Interviewer: The target is the Holliday junction nuclease RuvC: MSSAKPIRVLAFDTSMTCPGVAIIEVRNRKPTIKALSHVKPNPSRSHAHRAEVIEGWAMMFLDKNCPRDGFDYVVREDFAGKTSTSNYPVLAAWNACERATSRFGLSFDKYWKTPTAKQPQLGIPATTVKSMVAGSGKAEKDELQASVRRMTGYTGEFANFDESDAAAIGLAWLIHEGLIDKPKEDDK

The starting design is a 66-residue minibinder: MNRSERARKRFVRRFRELIIGKEPGSADDEIEELLERVLDDEAKFLEALKEKLGIDIVFKSEDDEN

Folding the sequences together gives this model.
Amino acid sequence: MSSAKPIRVLAFDTSMTCPGVAIIEVRNRKPTIKALSHVKPNPSRSHAHRAEVIEGWAMMFLDKNCPRDGFDYVVREDFAGKTSTSNYPVLAAWNACERATSRFGLSFDKYWKTPTAKQPQLGIPATTVKSMVAGSGKAEKDELQASVRRMTGYTGEFANFDESDAAAIGLAWLIHEGLIDKPKEDDK
Amino acid sequence: MNRSERARKRFVRRFRELIIGKEPGSADDEIEELLERVLDDEAKFLEALKEKLGIDIVFKSEDDEN
């Protein structure tokens, strides 16, 4: 690939309550945030209604921001599943985002923890995102957001943590792929 | 017609089917009038979603600040 063409990542922080999305572009190993969004569906409505809202929101975001040649990676955070009942809302939101991205010819990438892993995960674990981007799997949301700002040079507003969490997911993916560097330790 | 307007139109149609798919009535006329007016203006569409349907969407691009 020529040095003129950037690497682009579409990243979702997927939930039923307030999903977020970010587009990150990498030029010369430097990531920048190109677009952010979130939606708050109406919590008094059914899960089916909220899933339709999430799909529509993702469709609008992609219509506004999807580059002509698409994305190199489409990624999401993995869910912390216990029982199928507790996971239904997040899986419905996952499906809504998948319905939207598939209409743009996009498919979510699978996370291979190591080259020798026997099977992939459907997203990046939350503790992995925090470890890669903020230096600790126990990082607080404000610490993670601050690291996203330092890594990308983003000076705008994050409307909430869901937008910066989405950006963090994209950055973690890029670190995992060896396309950008981890944050510097000398700021500690 | 630009792609953003087509996406809004599709979104409105799906919401209409989910929220207004009941019999037409005077309560639905206000929503219908609002939906028709916001098809041409994304900002008004997002305001209508928030005010009338309790749905909050925020879009940001690098050109807004960076």
């Amino acid at each position: 690939m020529s040095s003129a063409k950037p690497i682009r990542v579409l990243a979702f922080d997927t939930s039923m309550t307030c999903p977020g999305v970010a587009i990150i572009e990498v030029r010369n190993r430097k990531p920048t945030i190109k677009a952010l969004s979130h939606v708050k569906p109406n919590p008094s409505r059914s899960h089916a209604h909220r899933a339709e809202v999430i799909e529509g929101w993702a469709m609008m975001f992609l219509d506004k921001n999807c580059p002509r040649d698409g994305f190199d990676y489409v990624v999401r955070e993995d869910f912390a599943g216990k029982t199928s009942t507790s996971n239904y809302p997040v899986l419905a939101a996952w499906n809504a985002c998948e319905r939207a991205t598939s209409r743009f010819g996009l498919s979510f990438d699978k996370y291979w923890k190591t080259p020798t892993a026997k099977q992939p995960q459907l997203g990046i674990p939350a503790t992995t995102v925090k470890s890669m981007v903020a230096g600790s799997g126990k990082a607080e949301k404000d610490e993670l957001q601050a690291s996203v700002r330092r890594m990308t040079g983003y000076t705008g507003e994050f409307a909430n943590f869901d937008e910066s969490d989405a950006a963090a997911i994209g950055l973690a993916w890029l670190i995992h792929e060896g396309l950008i560097d981890k944050p510097k330790e000398d700021d500690k | 017609m630009n792609r953003s307007e087509r996406a809004r139109k599709r979104f409105v149609r799906r919401f209409r089917e989910l929220i207004i798919g009941k019999e037409p009535g005077s309560a639905d006329d206000e929503i219908e009038e609002l939906l028709e007016r916001v098809l041409d203006d994304e900002a008004k569409f997002l305001e209508a979603l928030k005010e009338k349907l309790g749905i909050d969407i925020v879009f940001k691009s690098e050109d807004d600040e960076n």

How does it sit?

Designer: All structures and outcomes here come from computational prediction, with nothing measured. The binder's first helix lies against a target helix, placing binder F11 on target G56 and M60. A binder strand pairs with the target strand from L36 to K40, and the binder's third helix adds a salt bridge.

Interviewer: What does E42Y+E65H do?

Designer: It is predicted to be very damaging. In the parent, the best design so far, third-helix E42 forms that salt bridge with target K64, while loop residue E65 has no stable partner. Losing the charge pair may be responsible, but the mutations come together and the design cannot be placed reliably.

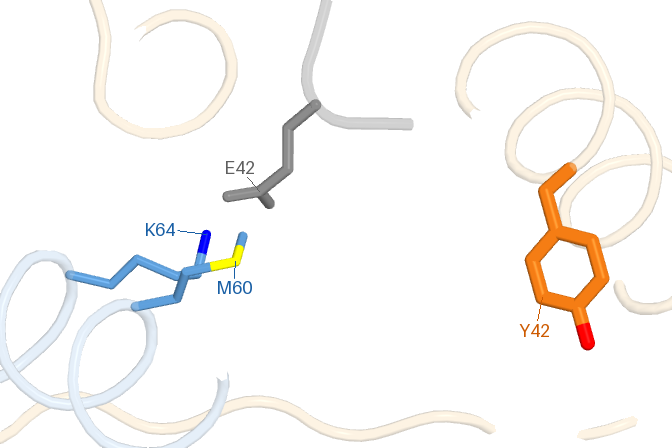
E42Y overlaid on the parent's pose near target M60 and K64, with the old side chain gray, the new one orange and target residues blue. Each close-up shows one of several predicted models, with close polar atoms joined by dashes; the discussion ignores those that don't recur across predictions.

Interviewer: And E62L?

Designer: It is predicted to be neutral, so the parent stays. This loop residue loses its salt bridge to target K34, keeps their backbone hydrogen bond, and reaches target I33 and Y154. Nonpolar contact seems to compensate for charge.

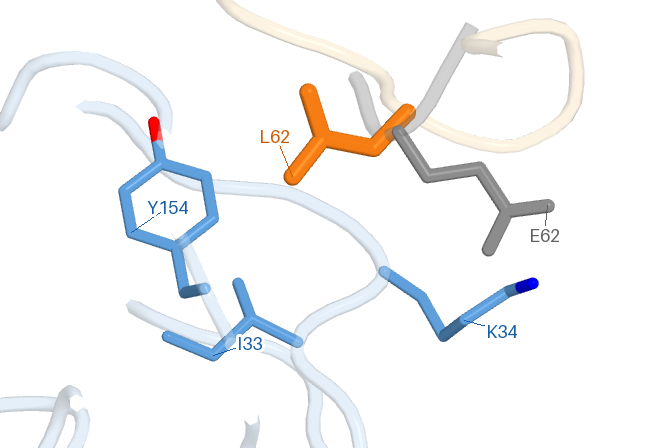
E62L beside target I33, K34 and Y154.

Interviewer: What about F15L, in the first helix?

Designer: This design is expected to be a much stronger binder and becomes the parent. Phenylalanine rests against target V53, whereas leucine meets target E52. The smaller side chain may let the helix settle better, even though binder S4 and F45 lose contacts with target D63 and M60, respectively.

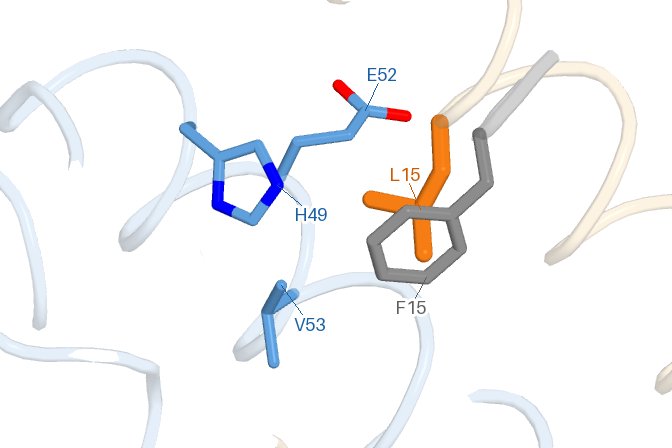
F15L with target H49, E52 and V53.

Interviewer: How does L53T+E65L fare?

Designer: It is predicted to be strongly deleterious and is dropped. Binder position 53 keeps its backbone hydrogen bond to target N42, and L65 trades a hydrogen bond to target Y154 for broader nonpolar contact, but binder F11 loses touch with target V53. Branched threonine may unsettle the third helix, though neither mutation is isolated.

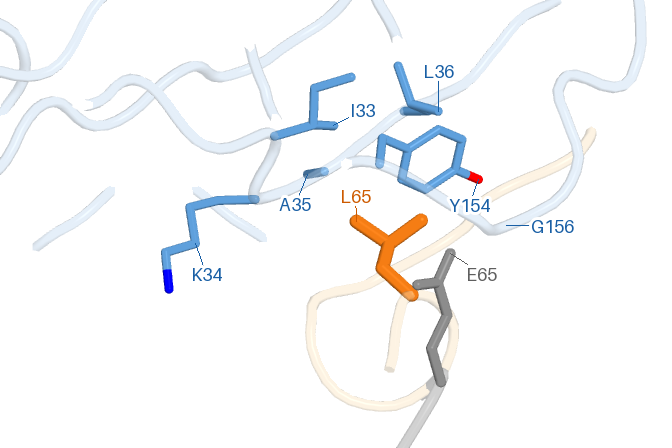
E65L among target I33, K34, A35, L36, Y154 and G156.

Interviewer: And I20P?

Designer: It is predicted to be advantageous and carries forward. Neither residue holds a lasting contact with the target, although binder L15 now also meets target V53. Proline may help indirectly by stiffening the loop after the first helix.

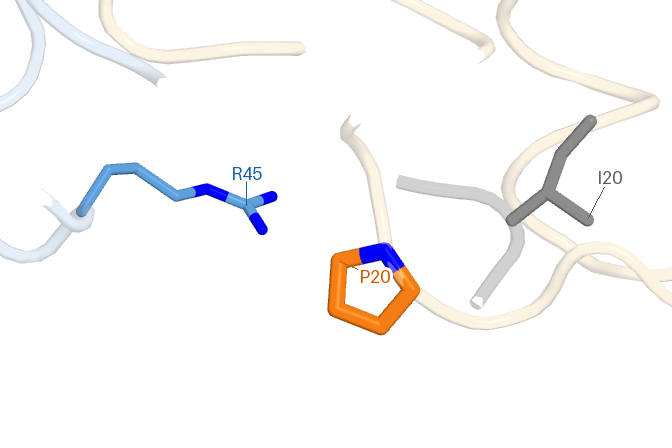
I20P near target R45.

Interviewer: What happens with F59I, on the strand?

Designer: It is predicted to be tolerated, without displacing the parent. Isoleucine still touches target S37 and F61 but gives up W57, M60 and K64. New contacts from binder R8 and R10 may offset the missing ring.

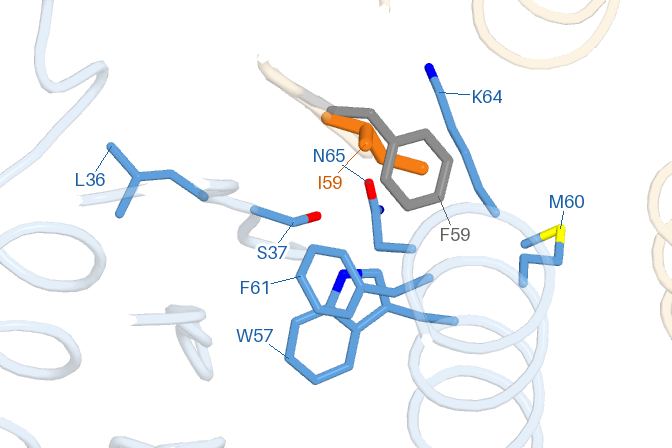
F59I amid target S37, W57, M60, F61 and K64.

Interviewer: And I19S+D56E?

Designer: The pair is predicted to be beneficial, and both join the parent. Loop residue I19 only grazes target R45, and serine has no regular partner. Strand residue E56 lies against target K40 and bonds to its backbone, just as aspartate does. These contacts don't explain the gain.

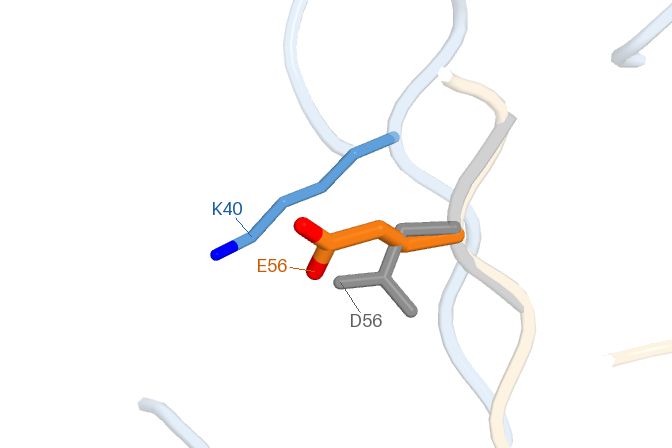
D56E beside target K40.

Interviewer: What does S4H change?

Designer: It is predicted to be neutral and isn't kept. Histidine adds a hydrogen bond from the first helix to target D63, perhaps too exposed to water to count for much.

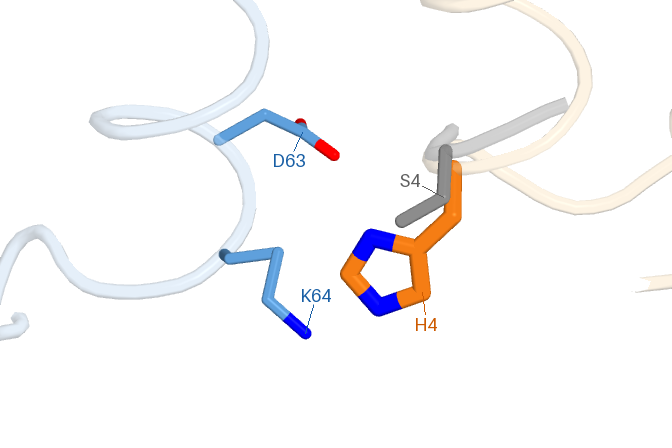
S4H with target D63 and K64.

Interviewer: How about I57N+K60R?

Designer: That design is expected to be a far weaker binder, and it has no dependable pose. In the parent's strand, I57 nestles against target V39 and W57, while K60 pairs with target E163. Arginine preserves the charge, so polar asparagine in a hydrophobic spot is the likelier cause, though unproven.

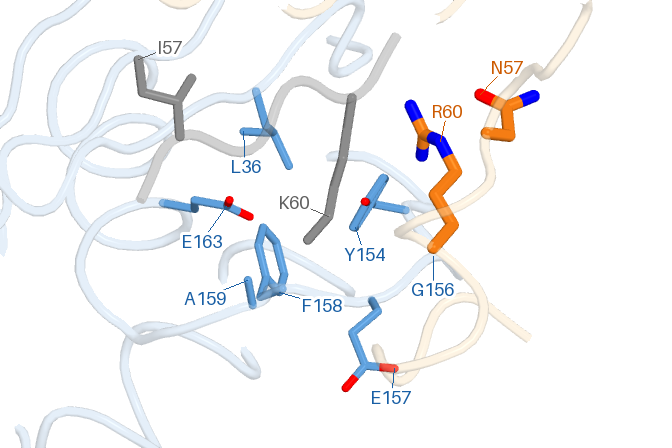
I57N+K60R overlaid on the parent's pose, with target residues including L36, E157 and E163.

Interviewer: And F11G+E62M?

Designer: It is predicted to be highly damaging. Glycine removes the ring covering target V53, G56 and M60, and the binder shifts, with its R3 and R14 losing salt bridges to target D63 and E55. M62 swaps a salt bridge for nonpolar contacts much as the tolerated leucine does, which points toward F11G.

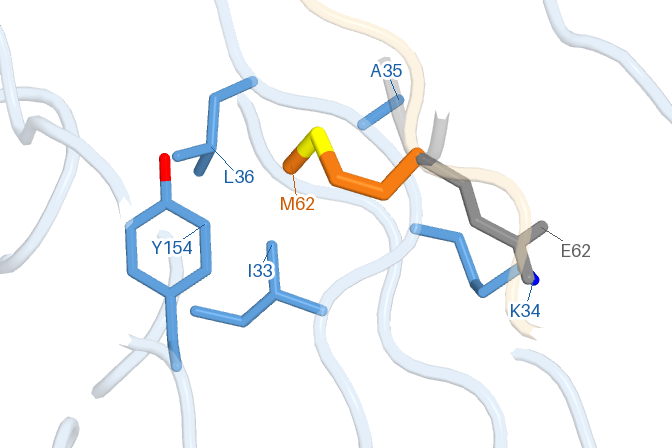
E62M among target I33, K34, A35, L36 and Y154.

Interviewer: What about E65D?

Designer: It is predicted to be tolerated, and the parent stands. Glutamate in this tail merely brushes target Y154, so the shorter aspartate, with no consistent contact, probably has little to lose.

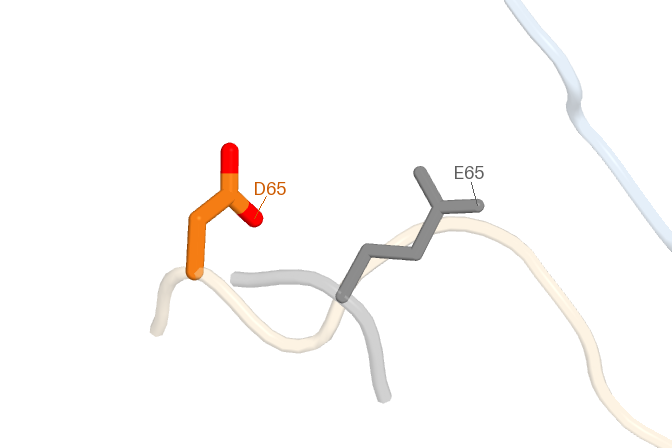
E65D with the parent overlaid on the new pose and no target residue near enough to draw.

Interviewer: And E62Y?

Designer: The predicted effect is neutral, so glutamate stays. Tyrosine keeps the backbone bond to target K34 and replaces the salt bridge with contact and a hydrogen bond to target Y154, apparently an even exchange.

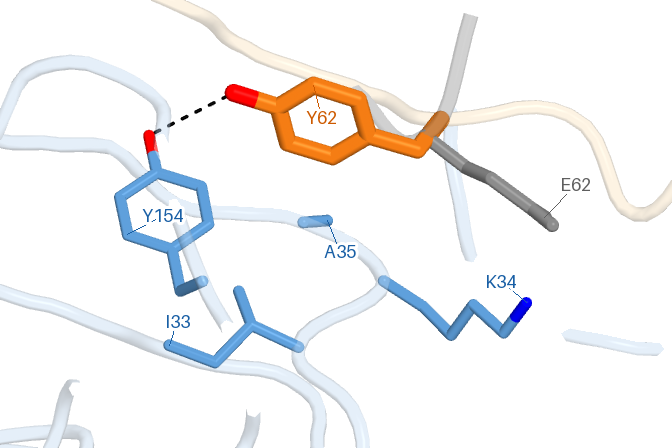
E62Y beside target I33, K34, A35 and Y154.

Interviewer: How does R3T+E42Y compare?

Designer: It is predicted to be severely deleterious, leaving the binder's placement uncertain. The mutations remove the charges behind two salt bridges, binder R3 to target D63 and binder E42 to target K64. Both designs containing E42Y fare badly, which casts suspicion on it, but it never appears alone.

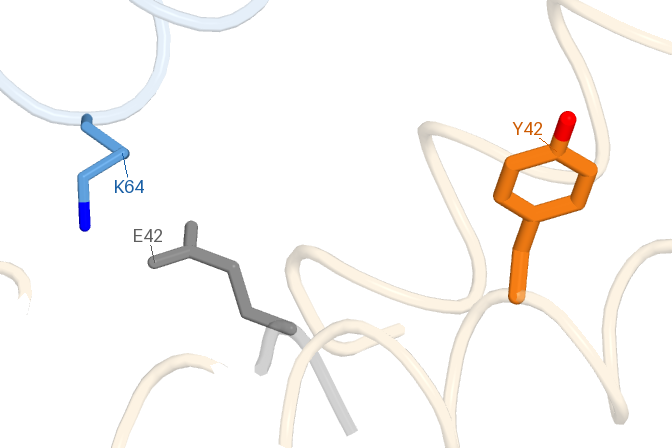
E42Y overlaid on the parent's pose beside target K64.

Interviewer: And E56S?

Designer: It is predicted to be neutral and isn't adopted. Serine maintains the strand's backbone pairing with target K40, suggesting that negative charge is dispensable here.

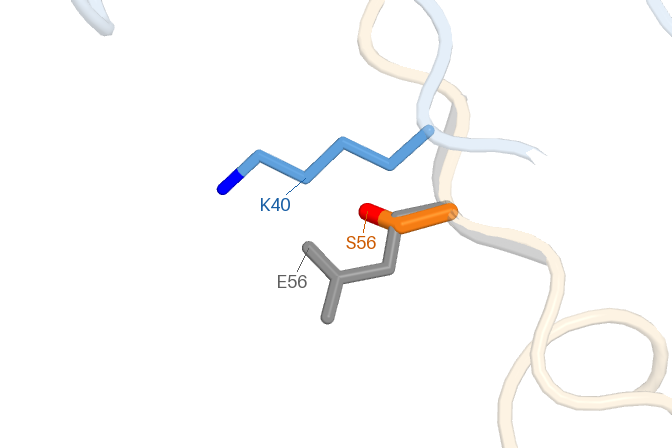
E56S next to target K40.

Interviewer: What does K60M do?

Designer: It is predicted to be tolerated, with no gain over the parent. Lysine's salt bridge to target E163 disappears, but methionine lies along target L36, E157, A159 and E163, which may compensate. The backbone bond to target L36 survives.

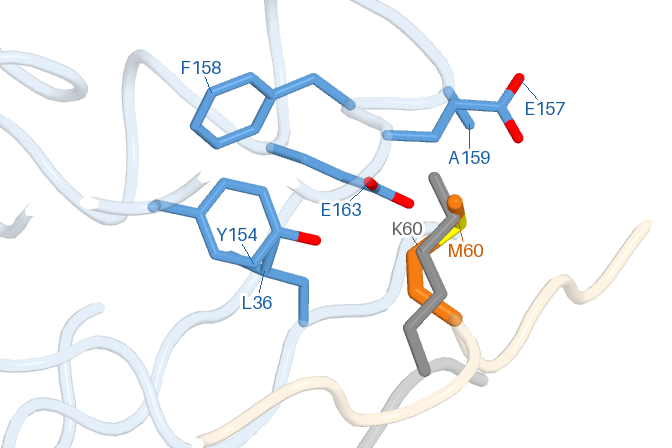
K60M with target L36, E157, A159 and E163.

Interviewer: And K60N?

Designer: This too is predicted to be neutral, so lysine remains. Asparagine hydrogen-bonds to target E163 and retains the pairing with target L36. That backbone bond, shared by all three residues, may matter more than the side chain.

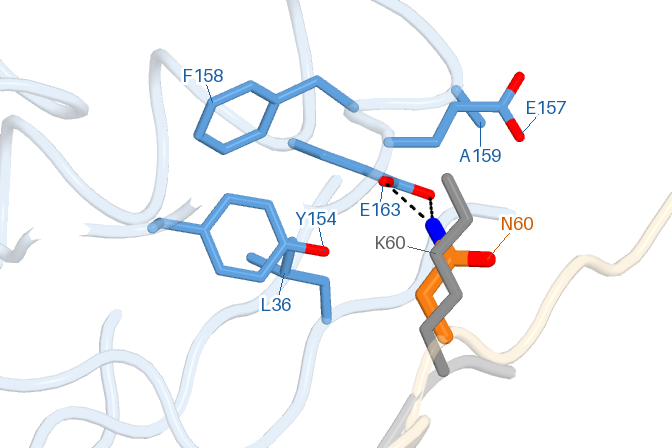
K60N with target L36, E157, A159 and E163.

Interviewer: What about A7I, in the first helix?

Designer: This design is expected to be a stronger binder and becomes the parent. Alanine scarcely reaches target M60, while isoleucine contacts target M59, M60 and D63, plausibly suiting the flexible, nonpolar methionines. Binder R10 also gains a salt bridge to target E55, although binder L15 loses contact with target E52 and V53.

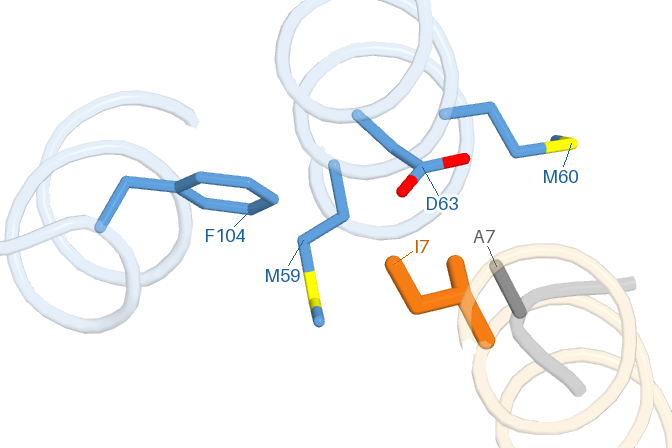
A7I among target M59, M60, D63 and F104.

Interviewer: And R10D+F11S?

Designer: It is predicted to be very damaging, and no trustworthy pose emerges. Aspartate could repel target E55, which R10 attracts, while serine cannot replace the ring over target V53, G56 and M60. Either could contribute, though both designs lacking F11 do poorly.

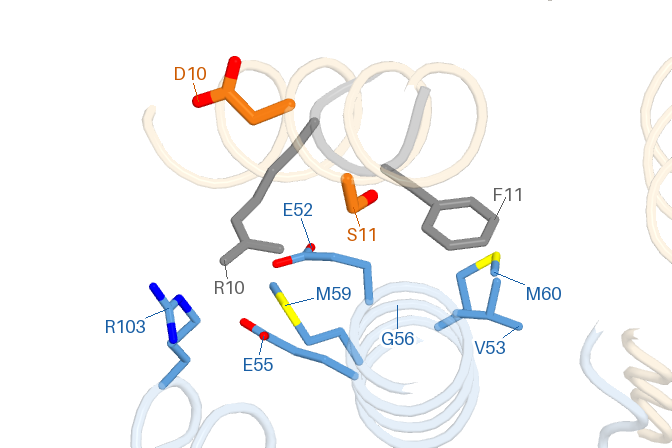
R10D+F11S overlaid on the parent's pose near target V53, E55, G56, M59, M60 and R103.

Interviewer: Which design comes out best overall?

Designer: The one carrying A7I+F15L+I19S+I20P+D56E, expected to be a much stronger binder than the start, with a confidently modelled interface: MNRSERIRKRFVRRLRELSPGKEPGSADDEIEELLERVLDDEAKFLEALKEKLGIEIVFKSEDDEN

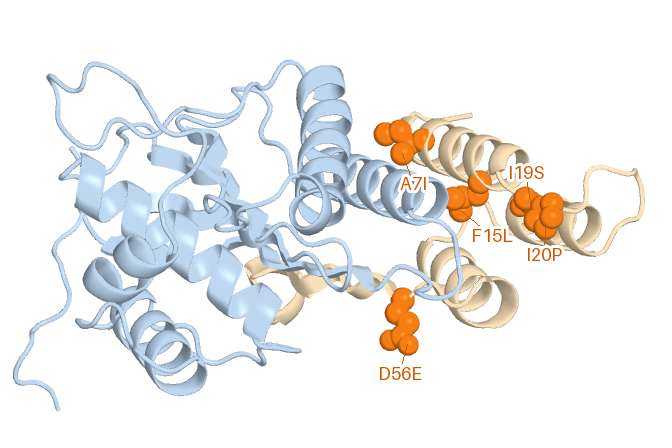
The whole final complex, with the target pale blue, the binder pale orange and side chains that differ from the start as orange spheres.

Interviewer: What does this target want from a binder?

Designer: The predictions favor a hydrophobic helix face along the target helix from H49 to M60, with isoleucine over alanine at binder position 7, phenylalanine at 11 and leucine over phenylalanine at 15. Proline suits position 20 in the following loop.

They also favor a strand pairing with target L36, H38 and K40, with nonpolar side chains at binder positions 57 and 59. Binder positions 56, 60 and 62 bond through their backbones and accept varied side chains.

Judging from paired mutations only, they favor keeping binder L53 and the salt bridges from binder R3 and E42 to target D63 and K64, and avoiding a tiny residue at binder position 11 or a polar one at 57.